Interviewer: The covered surface of our target, a Sphingomonas PqqD family protein, is a helical face bordered by a short strand and an acidic loop. The binder is a nanobody.

Target sequence: MSATYRRTAATMSTDVGDDVVALQADRGFAYGMEEVTATVWRLLEEPRGIDDLVARLTSEYEVDDAQCRAEVVALLEQMTSEGLVEEVR

Starting binder: QVQLQESGGGLVQPGGSLRLSCAASGFTLSDYTMSWVRQAPGEGREWVSTINWKGSSPYYADSVKGRFTIARDNVKNTLYLLMDSLKSDDTAVYYCARIDVFKGRYDYWGQGTQVTVSS

Computed backbone of the complex, before any changes:
């Protein structure tokens, strides 16, 4: 897996305790992010690939590698479709 | 009125096959990432398989890889789990569940369907 992702310039966010609230300014939608999803969002303060994200999450949480990868891929695809993240070329 | 209804469970001998169905209502199945999760008696819930909303690259737990297939019929709004080469360790109640990808957890579960593999 070589694809790298980054937050879009139109997205801003802030921590609310352990959670994240993000606003996608172009679409005008706000998103609440919790648990593993909030962790992924914070890791994307820098561009990161799926393998890096999975390695970091499996070191921090007790989760099966395959399950983690499935959930990270699904999350990145959803975030991309919402305009929160984009693939770096 | 999100609802998930599993069916297709039953009693089967080792080496047998079953197809589980999960009929979804109140939402379009193909807009969501969906999982099968099972729970054996006295055990915690164990993730089995996930299919993302795009339907590409399904994922499986190592314990079922090569034996189970997750599939989706968007016309019928139904999720499937095709189970082959069943073992006694596969005995469990099988649930389909919808993932809330932003909260990182399942927001709706079915009632489950019992699969029993006994010699």
């Amino acid at each position: 897996m070589s694809a790298t992702y980054r937050r879009t310039a139109a997205t801003m966010s802030t921590d609310v305790g352990d959670d994240v609230v993000a606003l996608q300014a172009d679409r005008g939608f706000a998103y609440g992010m919790e648990e593993v999803t909030a962790t992924v969002w914070r890791l994307l303060e820098e561009p990161r690939g799926i393998d890096d994200l999975v390695a970091r999450l499996t070191s921090e949480y007790e989760v099966d590698d395959a399950q983690c990868r499935a959930e990270v891929v699904a999350l990145l695809e959803q975030m991309t479709s919402e305009g929160l993240v984009e693939e770096v070329r | 009125q999100v609802q998930l209804q599993e069916s297709g469970g039953g009693l089967v001998q080792p080496g047998g096959s079953l197809r589980l169905s999960c009929a979804a209502s109140g939402f379009t199945l193909s807009d969501y990432t969906m999982s099968w999760v099972r729970q054996a008696p006295g055990e915690g819930r164990e993730w089995v398989s996930t299919i993302n909303w795009k339907g590409s690259s399904p994922y499986y737990a190592d314990s079922v890889k090569g034996r189970f297939t997750i599939a989706r019929d968007n016309v019928k709004n139904t999720l499937y789990l095709l189970m082959d080469s069943l073992k006694s360790d596969d005995t469990a109640v099988y649930y389909c569940a919808r993932i809330d990808v932003f909260k990182g957890r399942y927001d709706y579960w079915g009632q489950g369907t019992q699969v029993t593999v006994s010699s």

How should we read the comparisons?

Designer: Structures and binding effects alike are predicted from computer models, not measured. Each trial modifies the parent, the best design so far. Numbering is sequential along each chain, without an antibody scheme.

Interviewer: What does Y59A/Y106F do?

Designer: Binder Tyr59 in CDR2 rests against target Arg69 and Ala70, while Tyr106 in CDR3 grazes target Gln67 and Glu71. Predicted affinity decreases. The variant has no reliable binding pose, so neither substitution can be singled out.

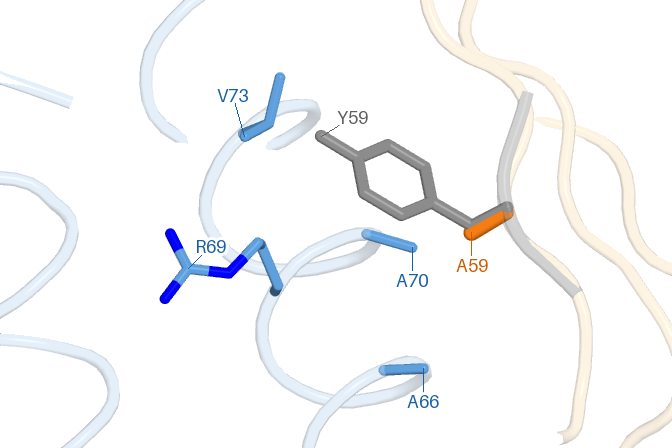
Y59A overlaid on the parent's pose near target Arg69 and Ala70, with the old side chain gray, the new orange and target residues blue. Here and below, any dashes link polar atoms that lie close in one sampled model; the discussion ignores those that don't recur across predictions.

Interviewer: And D100R/K103F, in CDR3?

Designer: Binder Asp100 has no steady partner, and Lys103 lies against target Glu34. The pair is computed to be unfavorable. Its placement is uncertain, though removing a positive charge beside the acidic loop may contribute.

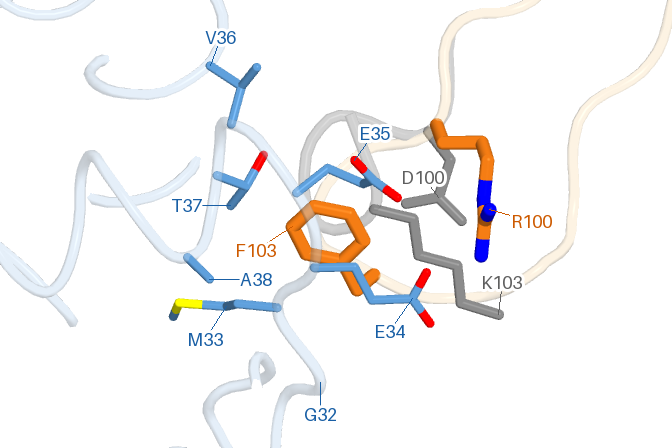
D100R/K103F overlaid on the parent's pose near target Glu34 and Glu35.

Interviewer: What about V101P/F102L?

Designer: Binder Val101 contacts target Leu75 and Gln78, and binder Phe102 sits among target Tyr31, Met33, Gln78 and Leu84. Both backbones hydrogen-bond to target Thr37, and that of Phe102 also to the target's Glu34 backbone. The result is a predicted loss, without a dependable pose. Proline could distort the loop, or leucine could underfill the pocket.

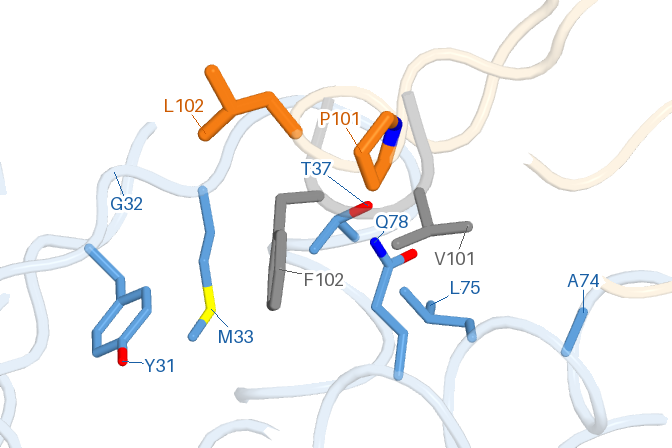
V101P/F102L beside target Tyr31, Met33 and Leu75.

Interviewer: How does W53H/I99Y fare?

Designer: Trp53 in CDR2 covers target Glu77, Gln78 and Ser81, and Ile99 in CDR3 meets target Glu71. Predicted affinity increases greatly, making this the parent. His53 only brushes Gln78, while Tyr99 keeps the Glu71 contact. Binder Val101 now reaches target Ala74 and binder Lys103 forms a salt bridge with target Glu34, although binder Phe102 loses its bond to target Thr37. The loops may settle better, but the credit belongs to the pair.

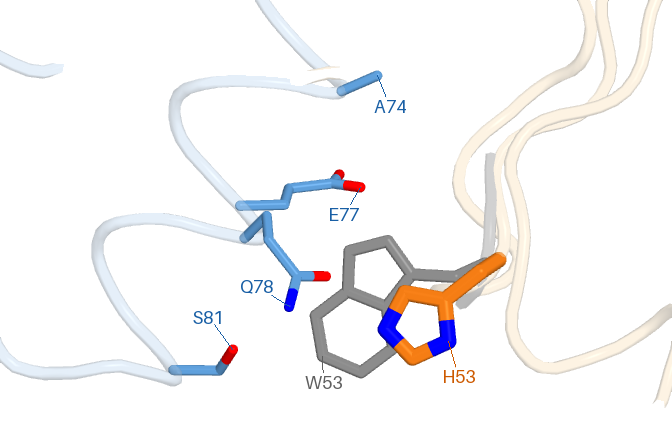
W53H beside target Glu77, Gln78 and Ser81.

Interviewer: What happens with F102W alone?

Designer: Binder Phe102 still occupies the pocket of target Tyr31, Met33, Gln78 and Leu84. Tryptophan brings a predicted gain and is carried forward. It keeps those contacts and adds target Met79 and Glu82, suggesting that the larger ring fills the space better. Hydrogen bonds also appear from binder Gly104 to target Thr37 and from binder Tyr106 to target Glu71.

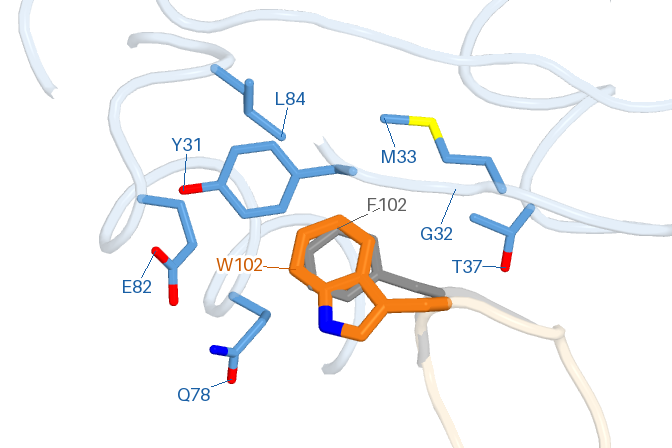
F102W among target Tyr31, Met33, Glu82 and Leu84.

Interviewer: And Y59S/R105K?

Designer: Binder Tyr59 touches target Arg69 and Ala70, while Arg105 in CDR3 forms salt bridges with target Glu34 and Glu35. Predicted affinity decreases. Ser59 retains only Ala70, and Lys105 finds no stable partner, although binder Trp47 and His53 gain interactions. Lysine preserves the charge but may lack arginine's reach and hydrogen-bonding geometry.

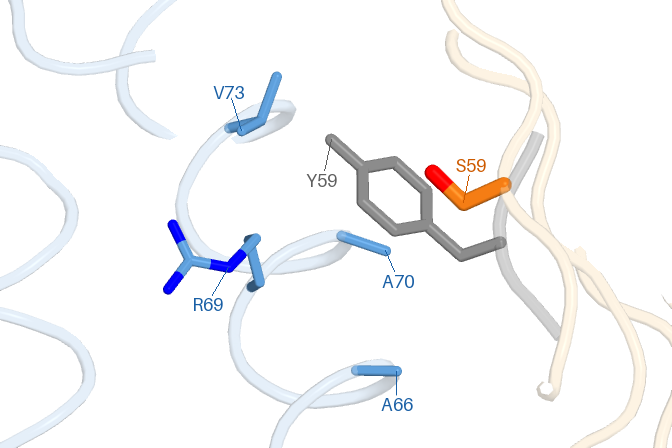
Y59S beside target Arg69 and Ala70.

Interviewer: What about Y59G/G104S?

Designer: Binder Tyr59 has those same contacts, and Gly104 in CDR3 bonds through its backbone to target Thr37. The combination is computed to be favorable and becomes the parent. Ser104 hydrogen-bonds to the backbones of target Glu34, Val36 and Thr37 and to the Thr37 side chain, and it nestles against Val36. Gly59 scarcely reaches target Ala70, and the binder loses its Arg105 bridge to target Glu35 and its Tyr106 bond to target Glu71. The serine's network plausibly outweighs these costs.

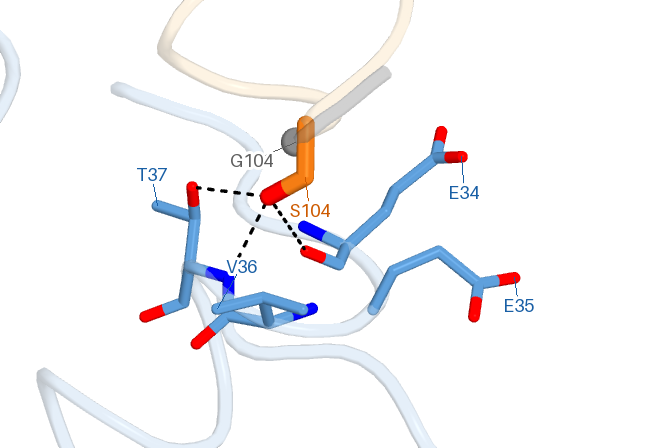
G104S beside target Glu34, Val36 and Thr37.

Interviewer: How does T33P/S104G compare?

Designer: Thr33 in CDR1 touches target Ala74, and binder Ser104 holds that network. There is a large predicted loss. Pro33 keeps the Ala74 contact, but Gly104 merely skims target Glu34 and Thr37. That supports a role for the serine hydroxyl, though proline may carry its own penalty.

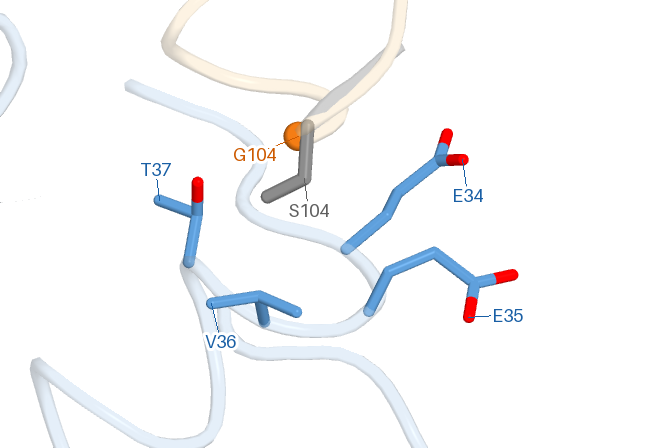
S104G beside target Glu34, Val36 and Thr37.

Interviewer: And W102L/K103A?

Designer: Binder Trp102 fills the pocket, with Lys103 against target Glu34. Predicted affinity decreases sharply, and no trustworthy pose emerges. Both side chains shrink, so lost packing is a reasonable guess.

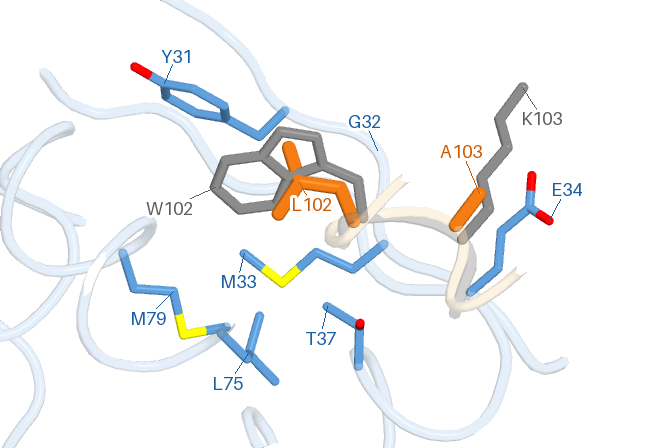
W102L/K103A near target Tyr31, Met33 and Glu34.

Interviewer: What does T33N/K103R do?

Designer: Binder Thr33 and Lys103 contact target Ala74 and Glu34, respectively. This trial is computed to be strongly unfavorable. Arg103 makes a salt bridge with Glu34, but Asn33 hardly meets Ala74, and binder Thr50, His53 and Val101 lose contacts along the helix. A salt bridge apparently cannot compensate for looser seating.

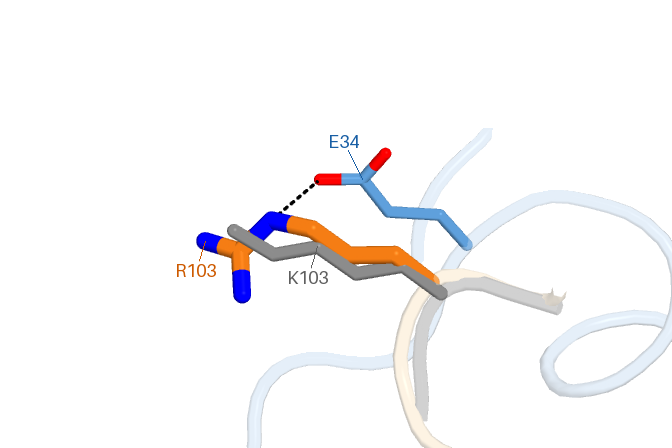
K103R beside target Glu34.

Interviewer: And T33V by itself?

Designer: Binder Thr33 leans on target Ala74. Predicted affinity is essentially unchanged, and the parent stays. The similarly shaped valine keeps that contact, suggesting the hydroxyl is dispensable, although binder Thr50 and Val101 slip away from target Ala70 and Ala74.

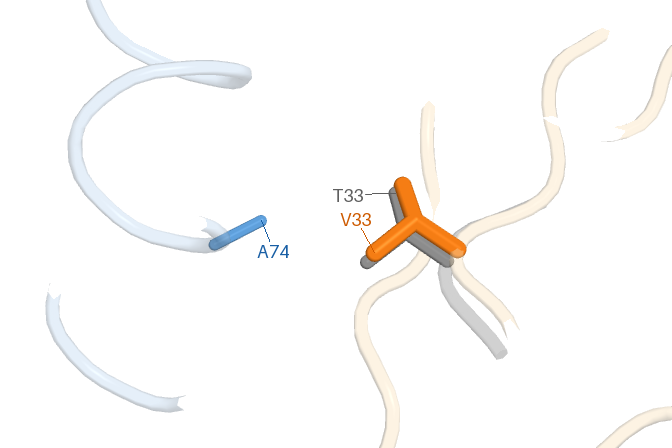
T33V beside target Ala74.

Interviewer: What about the same exchange in CDR2, T50V?

Designer: Binder Thr50 sits against target Ala70. Here there is a predicted loss. Val50 only grazes Ala70, and binder Val101 loses target Ala74. The hydroxyl may help position this region, but the contacts do not show how.

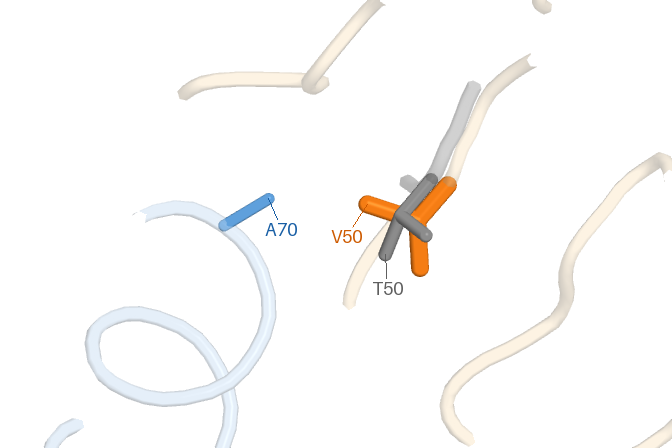
T50V beside target Ala70.

Interviewer: How does H53T/W102E fare?

Designer: In this parent, binder His53 contacts target Glu77 and hydrogen-bonds to target Gln78, while binder Trp102 occupies the pocket. Predicted affinity decreases steeply. The pose is unresolved, but burying a carboxylate among methionines and leucine would probably be costly.

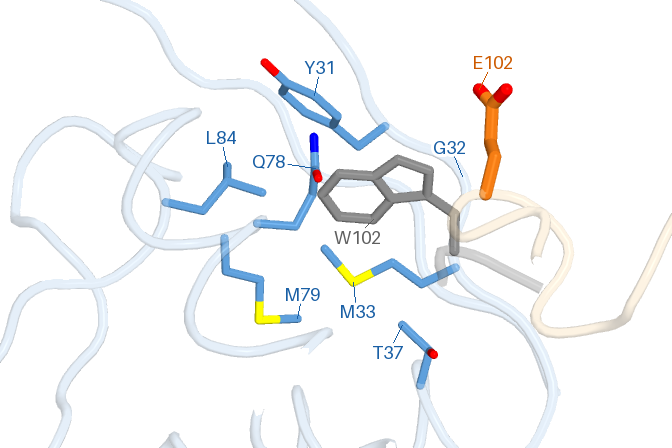
W102E overlaid on the parent's pose near target Met33, Met79 and Leu84.

Interviewer: And V101L/K103Y?

Designer: Binder Val101 fits against target Ala74, Leu75 and Gln78, and binder Lys103 against target Glu34. The predicted loss is large. Both replacements keep those contacts, and only binder His53 parts from target Glu77, so the contacts explain little. Crowding by leucine or the missing charge might matter.

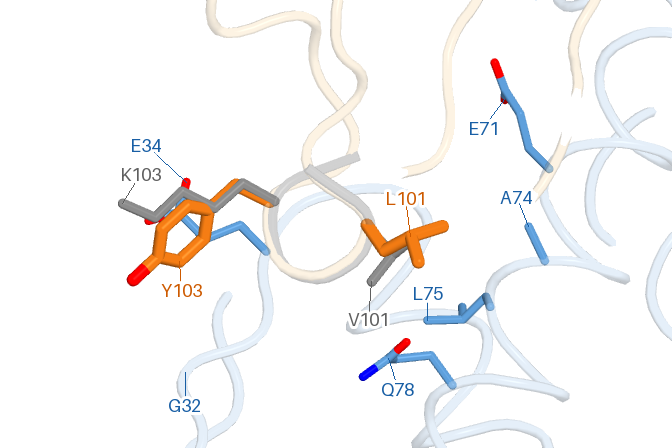
V101L/K103Y near target Glu34, Ala74 and Leu75.

Interviewer: What happens with V101P/W102L?

Designer: Binder Val101 lies on the helix and bonds to target Thr37, next to binder Trp102 in the pocket. The pair is computed to be highly unfavorable, with no convincing pose. As before, a constrained backbone and a lost aromatic ring are both possible causes.

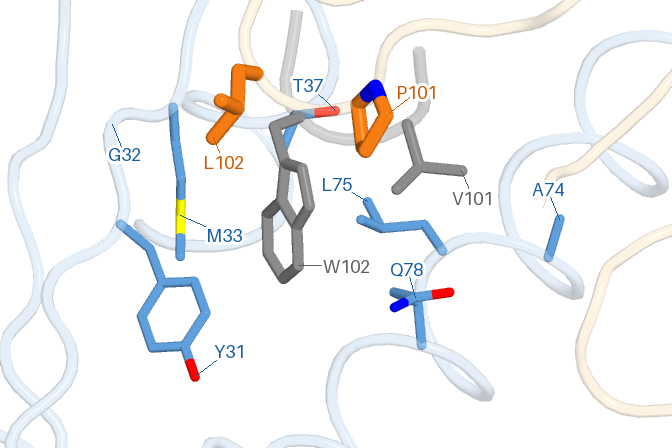
V101P/W102L overlaid on the parent's pose near target Met33, Thr37 and Leu75.

Interviewer: And K103Y/R105N?

Designer: Binder Lys103 touches target Glu34, with which binder Arg105 forms a salt bridge. Predicted affinity decreases. Tyr103 maintains contact, but Asn105 has no lasting partner. Removing both positive charges probably weakens attraction to the acidic loop.

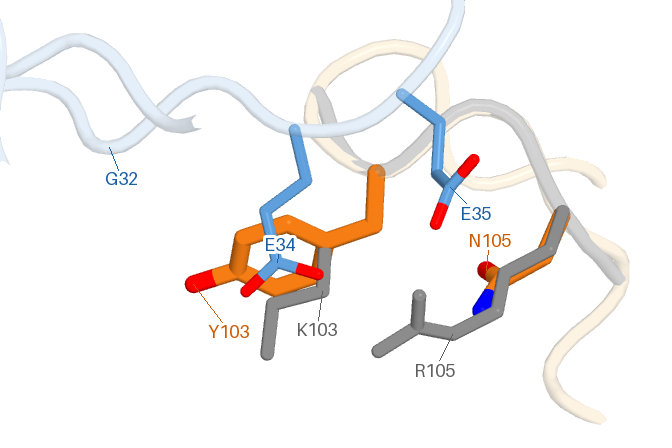
K103Y/R105N near target Glu34 and Glu35.

Interviewer: Which design ranks highest overall?

Designer: The one carrying W53H/Y59G/I99Y/F102W/G104S. Its interface is modelled with confidence, and its predicted affinity is far above the start's.

Its sequence: QVQLQESGGGLVQPGGSLRLSCAASGFTLSDYTMSWVRQAPGEGREWVSTINHKGSSPGYADSVKGRFTIARDNVKNTLYLLMDSLKSDDTAVYYCARYDVWKSRYDYWGQGTQVTVSS

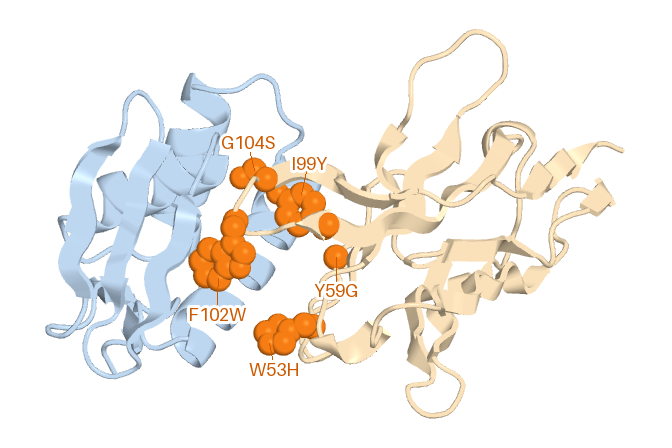
The final complex, with the target pale blue, the binder pale orange and side chains differing from the start as orange spheres.

Interviewer: What does this target want from a binder?

Designer: The predictions favor an interface centered on CDR3: compact Val101 against the helix, a large aromatic at 102 in the pocket around target Met33, and a small hydroxyl side chain at 104 bonding to the target backbone. They also favor binder Lys103 and Arg105 beside target Glu34, and binder His53 and Tyr99 together along the helix. On the binder's side, position 33 accepts threonine or valine, 50 prefers threonine, and 59 can be glycine, at least alongside Ser104.

Mostly on the evidence of paired substitutions, the predictions argue against shrinking or charging binder position 102, placing proline at 33 or 101, and stripping the positive charges that face the acidic loop.